Q: A phenylalanine on a helix of beta-2-glycoprotein 1 marks the site for this nanobody.

The target is: MNPFKKKNSVVEGVNAEYVLCICFIAETCQHLPAIPNGYTVVRQYDCKEKFEYRCHDNYILDGAVETQCEQTENQKPVCRASCVISVLRGRILYNNQKTWLHNLPERRVQHADRVAFYCKDKDRECGYPVYTQCLDGNLTIPSCYKEPSSFKYNLHYMTLPSEIQQC

The starting binder is: QVQLQESGGGLVQAGGSLRLSCAASGRTDGLYAMAWFRQTPGKEREFVAAIIWSDDRRLYADSVKGRLTISRGNAKNTVSLQMNVLKPDDTAVYYCAALRKTGGEPDEYWGQGTQVTVSS

Backbone model:
Amino acid sequence: MNPFKKKNSVVEGVNAEYVLCICFIAETCQHLPAIPNGYTVVRQYDCKEKFEYRCHDNYILDGAVETQCEQTENQKPVCRASCVISVLRGRILYNNQKTWLHNLPERRVQHADRVAFYCKDKDRECGYPVYTQCLDGNLTIPSCYKEPSSFKYNLHYMTLPSEIQQC
Amino acid sequence: QVQLQESGGGLVQAGGSLRLSCAASGRTDGLYAMAWFRQTPGKEREFVAAIIWSDDRRLYADSVKGRLTISRGNAKNTVSLQMNVLKPDDTAVYYCAALRKTGGEPDEYWGQGTQVTVSS
């Protein structure tokens, strides 16, 4: 007995004697929905096709994962770009932890992540964090930030704004 | 204002040892730290080791831990780098560097470099 009928016809499924164990893979998607910087995967189980959005590497999905064949509405999620921190040296505040940039994989943070760079108040000789946010591949380094030299950075130099008394 | 003079470079076989020395002269009041860096052609200078003058704390790059040792020399404002179990990958120009702080932002000073060549 074949529990499957691989024909795209509703007529095949209406016979009561043959309904038992019949599973139709009935649908060929003519217009698989697409999003920039992403793609759609098709998963099949229990005679059902499930369409899910995926993003390319270094993007994250902002919105609903599941979609349908022939989806045409403005409900599509967006693949948002991660950010590469453009300076090589420093200790940032990320996920409530002071993090040396050389310990951050690829110096990469995700869309919507908040990162603080430490700046120095010259008059008070103290350090303070300045928050910025990764917005779809864009992360602005605060203008007050001074990237330490390799020498100062490798010393974990005690006068770096991240290492001195907080204002 | 600070002059740095490296010495001790040369040719050595793999597995051998060298001792580099660096002397700081000129305006050395406020000397905060001295360090060794190295550079191969086409690459940026790489940190090797440093010593902080006030507490004699020593810092090393992971790539050289256990093989290279920084210490204060016998003469004033002198550091040395003992280099043991040398590998061909240790071939580079070795630069002495110093940080001097007298009230404001520390200033960096660099020597002219000394060549170390490790033959296989």

How do they meet?

A: With each chain numbered sequentially, that residue is target F151, surrounded by binder A33, A35, F37, A97, L99 and E108. Every structure and binding effect here is computed, with nothing measured. Each variant mutates the baseline, the best binder so far.

Q: Would you expect A33V+G104V to help engage the target?

A: No, it is predicted to hinder engagement. In CDR1, V33 adds target L155 to its F151 contact, and in CDR3, V104 reaches target E125. Binder P106 stops packing against target K152, however, so added contacts need not mean a better fit.

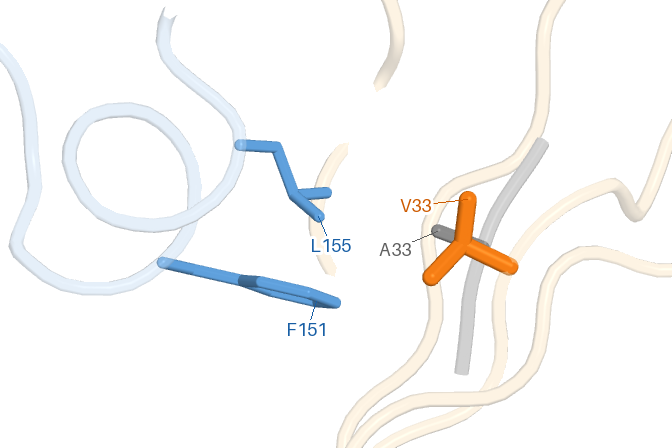
A33V by target F151 and L155, with the old side chain gray, the new orange and target residues blue. Only one of the repeated predictions is pictured each time, with dashes for its possible hydrogen bonds; the text goes by what most predictions agree on, which may be fewer bonds.

Q: Does L99V+P106Y make the binder stick better?

A: No, predicted binding is much worse. Both original CDR3 residues touch target K152 and Y157, and L99 also meets target F151. The variant has no reliable pose, leaving the cause unclear.

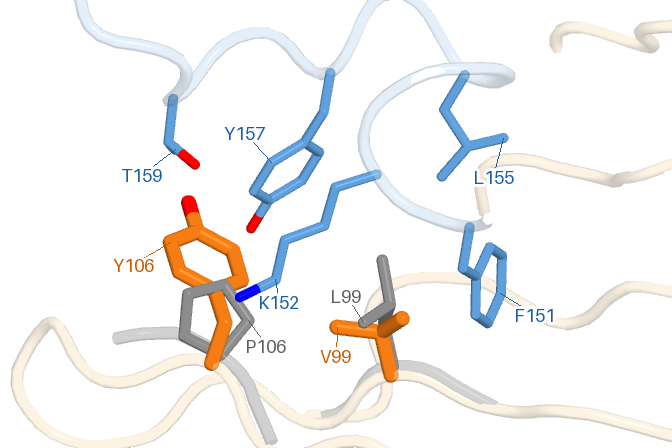
L99V+P106Y overlaid on the baseline pose, with target F151, K152 and Y157.

Q: Does L31I+D55G hold on more tightly?

A: Seemingly not; its modelled grip loosens. Neither position makes steady contact before or after, yet the binder shifts: its Y32 trades target Y157 for H156, and its A33 leaves target F151. The effect may be indirect, through loop shape.

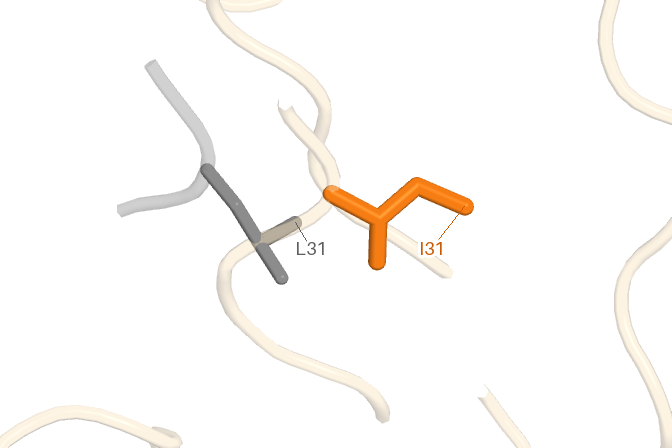
L31I, with no target residue close enough to draw.

Q: What does Y32H+E108F do to binding strength?

A: Predicted strength drops sharply, and no dependable pose emerges. Binder Y32 originally rests on target Y157, while binder E108 hydrogen-bonds to target S149. A phenylalanine side chain cannot make that bond, though either mutation could be responsible.

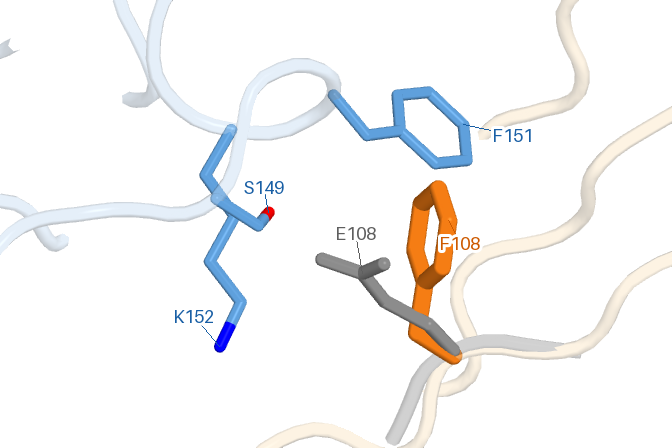
E108F overlaid on the baseline pose, with target S149, F151 and K152.

Q: Should Y32F+P106Y help engagement?

A: Yes, it is predicted to help, and it becomes the baseline. Binder F32 exchanges target Y157 for L155, M158 and T159, a largely nonpolar patch suited to its ring. Binder Y106 keeps the backbone hydrogen bond to target K152 and now lies against T159. Target K120 swaps a salt bridge with binder E105 for a backbone bond from binder G104. P106Y is evidently tolerable here, but neither mutation earns sole credit.

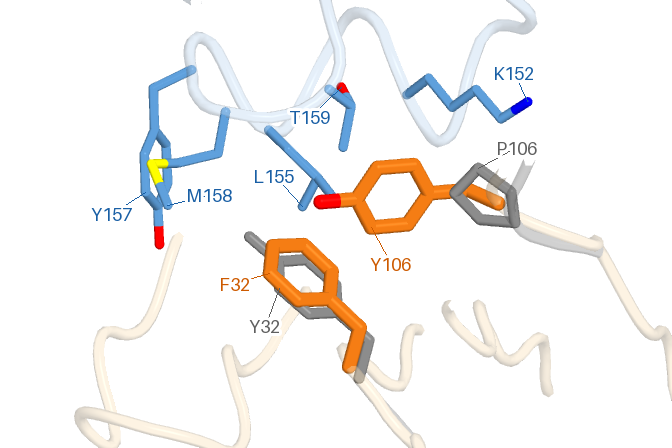
Y32F+P106Y among target K152, L155, Y157, M158 and T159.

Q: On that baseline, does A33V+D55G improve binding?

A: No, computed binding worsens. Binder V33 again adds target L155, but binder F32 and I52 both lose it, suggesting that valine displaces its neighbours. Binder position 55 still makes no lasting contact.

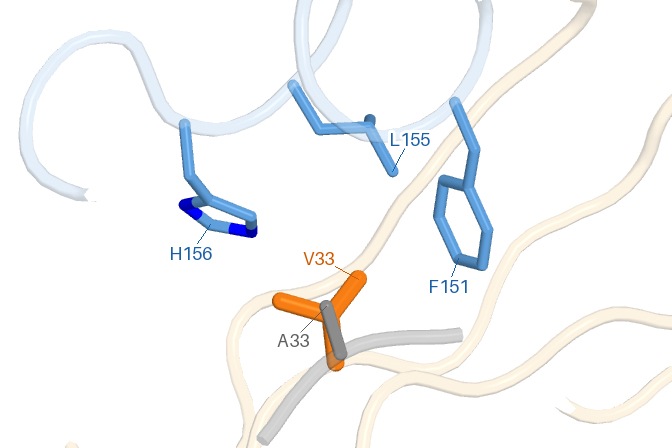
A33V beside target F151, L155 and H156.

Q: Does A35G+Y106R grip more tightly?

A: Apparently not; the predicted hold weakens. Without a methyl group, binder G35 only grazes target F151. Binder R106 gives up both the backbone bond to target K152 and the contact with T159. A new salt bridge from binder D107 to target K152 seems insufficient compensation.

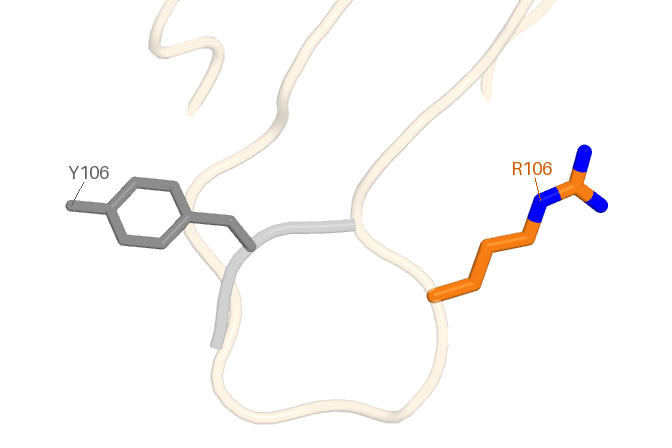
Y106R, with the baseline binder overlaid on the variant's pose.

Q: How does A97I+G103Q affect binding strength?

A: It falls steeply in the prediction, with no trustworthy pose. Binder A97 sits against target F151, whereas binder G103 just brushes target E125. Isoleucine may crowd the phenylalanine, although its effect is not isolated.

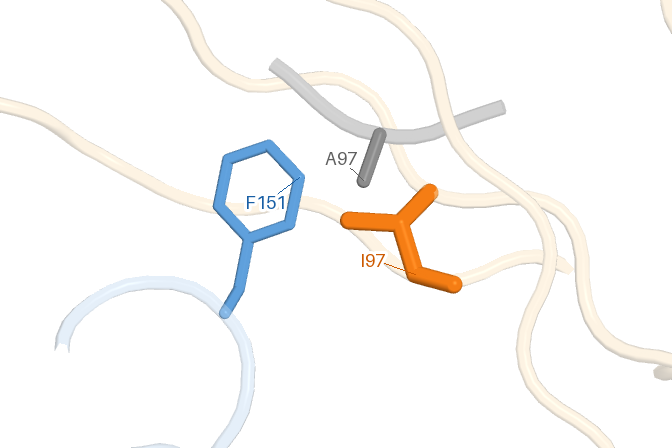
A97I beside target F151.

Q: Would you expect I52W+G104R to aid engagement?

A: No, it is expected to hinder it greatly. In CDR2, W52 retains isoleucine's contact with target L155, but binder F32 loses its own, perhaps displaced by the large ring. Binder R104 lacks glycine's backbone bond to target K120.

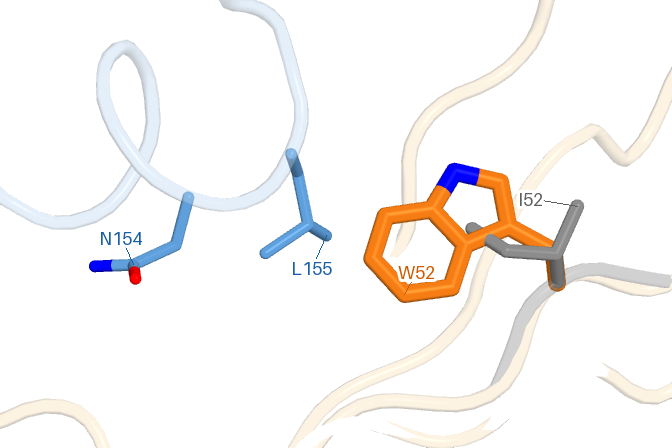
I52W near target N154 and L155, with the baseline overlaid on the variant's pose.

Q: In your view, does I52Y+G104E stick better?

A: No, modelled binding is far poorer. Binder Y52 replaces packing against target L155 with a hydrogen bond to its backbone, and binder E104 loses the bond to target K120. That bond disappears with either charge at position 104, so charge alone is an unlikely explanation.

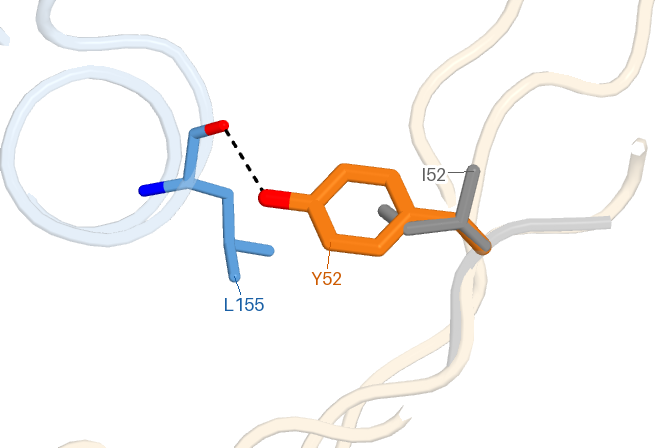
I52Y near target L155, with the baseline overlaid on the variant's pose.

Q: Does F32Q+A97Y hold the target more firmly?

A: Seemingly not; its predicted grip is much looser. Binder Q32 abandons target L155, M158 and T159. Binder Y97 still touches target F151, but the pose moves and binder A33 and A35 lose that ring. Tyrosine plausibly takes up room the ring needs.

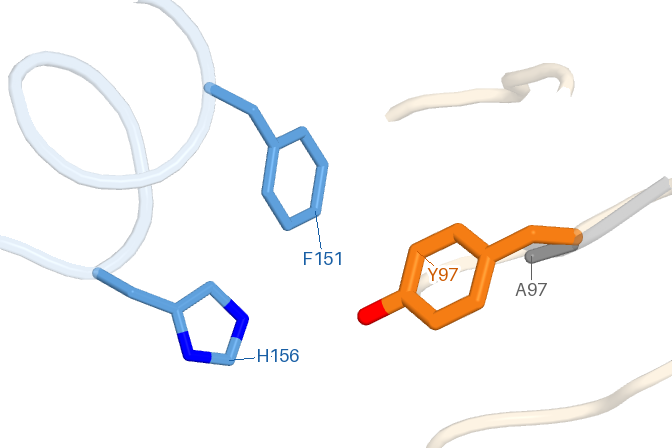
A97Y near target F151 and H156, with the baseline overlaid on the variant's pose.

Q: What is the impact of A98G+L99A?

A: Computed binding strength decreases greatly. Binder position 98 skims target F151 either way, while binder A99 keeps that ring but loses target K152. The binder repositions, drawing its A33 and A35 off target F151. A shorter side chain and looser backbone may both undermine the pocket.

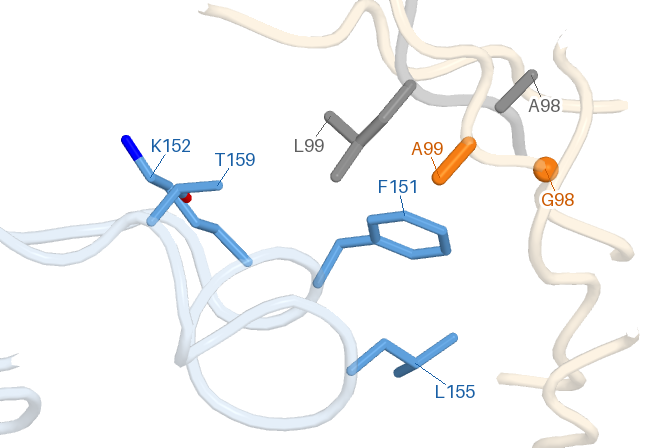
A98G+L99A with target F151, K152, L155 and T159.

Q: Is L99F+Y106T likely to help engagement?

A: No, predicted engagement suffers badly. The mutations replace a leucine touching target F151 and K152, and a tyrosine touching target T159. A rigid ring may fit poorly in leucine's place, but no credible pose is available to show it.

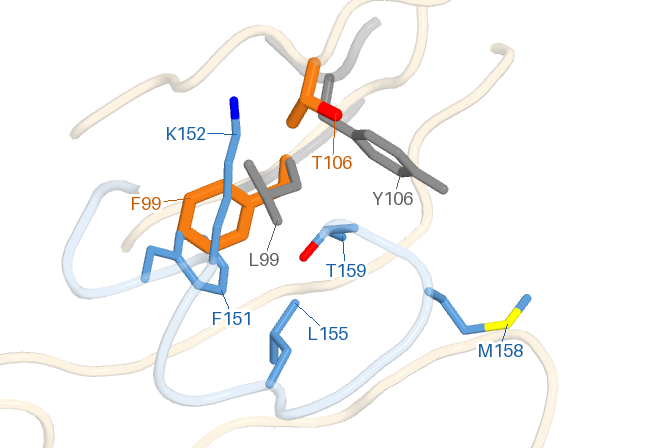
L99F+Y106T overlaid on the baseline pose, with target F151, K152 and T159.

Q: Does I52N+Y106G make it stick better?

A: No, predicted binding declines. The binder's polar N52 leaves target L155. Its G106 preserves the backbone bond to target K152 but has no side chain for T159. Lost packing at either position could explain the result.

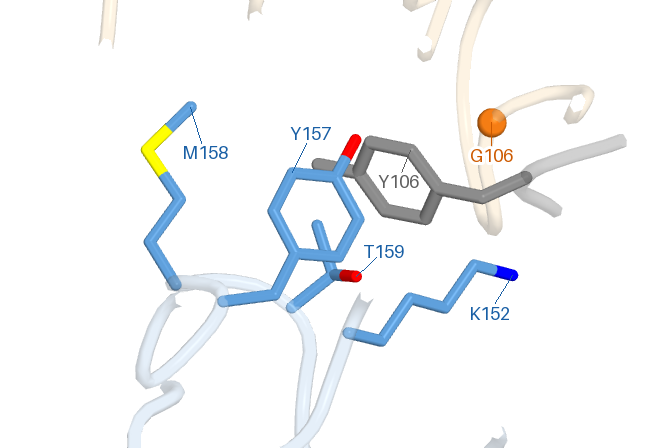
Y106G with target K152, Y157, M158 and T159.

Q: Does A35K+D55R tighten the hold?

A: Apparently not; the computed hold is far weaker, with no settled pose. Binder D55 has no steady partner, but binder A35 adjoins target F151, where a long, charged lysine is probably hard to bury.

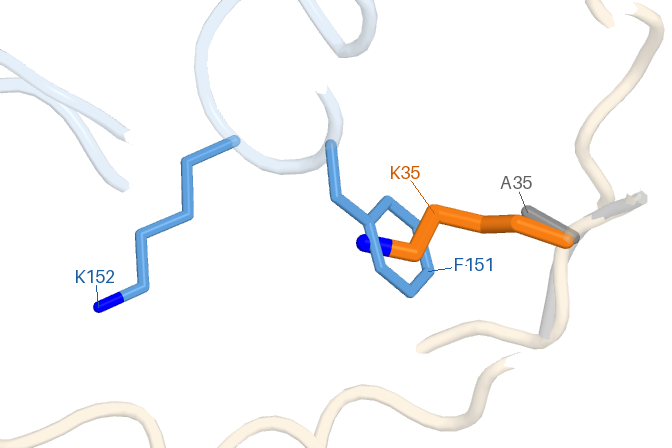
A35K overlaid on the baseline pose, with target F151 and K152.

Q: What does F32S+I52V do to binding strength?

A: Predicted strength increases, making this the baseline. Binder S32 only brushes target M158, while binder V52 moves from target L155 to M158. Binder Y106 also gains that methionine, and binder K101 forms a salt bridge with target E125, although binder A33 leaves target F151. The smaller side chains may together let the loops settle differently.

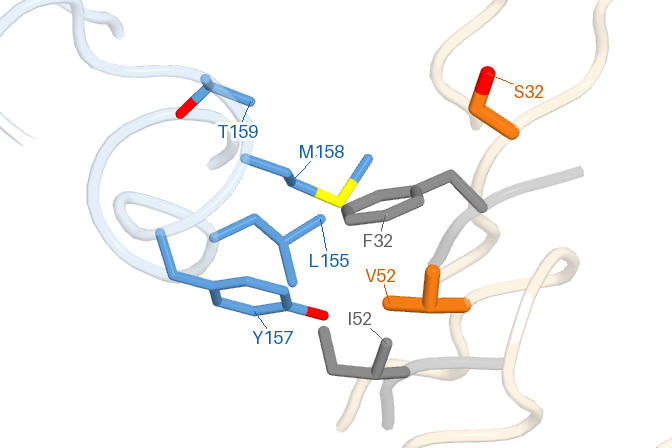
F32S+I52V among target L155, Y157, M158 and T159.

Q: Would you expect L59Q+G104L to help?

A: No, it is predicted to hinder engagement. In CDR2, Q59 gives up leucine's nonpolar contact with target L155 and scarcely reaches N154. Binder L104 keeps the backbone bond to target K120, but binder E105 comes away from target K122. Either loss may matter.

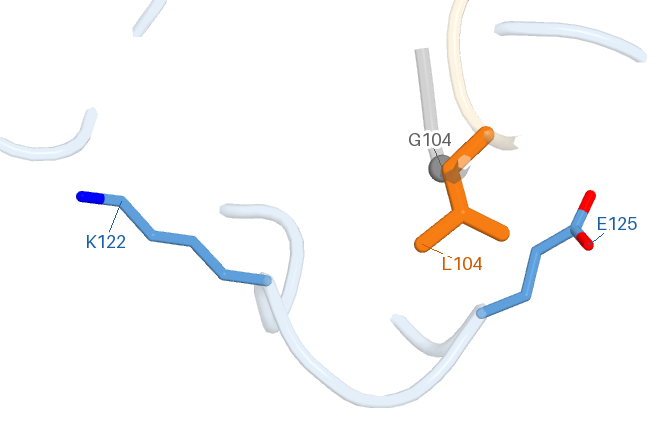
G104L near target K122 and E125.

Q: Which design comes out best overall?

A: The one carrying Y32S+I52V+P106Y relative to the start. Its predicted binding is far better than the original's, with moderate confidence in the modelled interface.

Its sequence is: QVQLQESGGGLVQAGGSLRLSCAASGRTDGLSAMAWFRQTPGKEREFVAAIVWSDDRRLYADSVKGRLTISRGNAKNTVSLQMNVLKPDDTAVYYCAALRKTGGEYDEYWGQGTQVTVSS

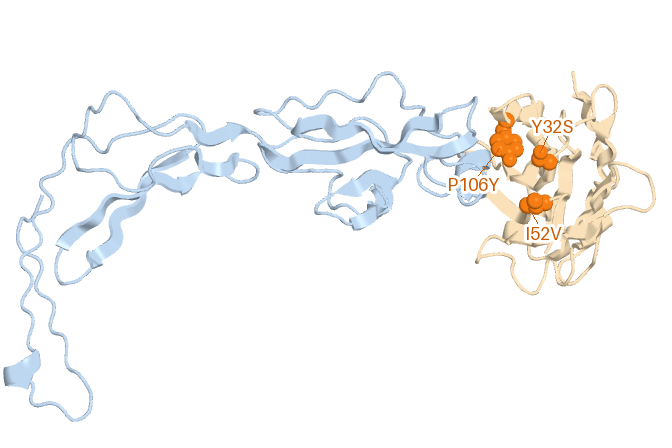
The final complex, with the target pale blue, the binder pale orange and side chains changed from the start as orange spheres.

Q: What does this target want from a binder?

A: The predictions favor a pocket for target F151, built from small binder A35 and A97, aromatic F37 and medium-sized, nonpolar L99, with binder E108 also hydrogen-bonding to target S149. Alongside it, they favor a compact aliphatic residue at binder 52 and tyrosine at 106 against target M158, plus leucine at binder 59 against target L155. Binder 32 need not be aromatic, at least when paired with V52.

On the polar side, they favor backbone bonds from binder G104 and Y106 to target K120 and K152, and salt bridges from binder K101 and E105 to target E125 and K146, respectively.

They argue against bulk at binder 35, 52 or 97, trimming A35, resizing L99, polar replacements at 52 or 59, and replacing G104. Every variant changes two residues, so these single-position preferences remain inferences.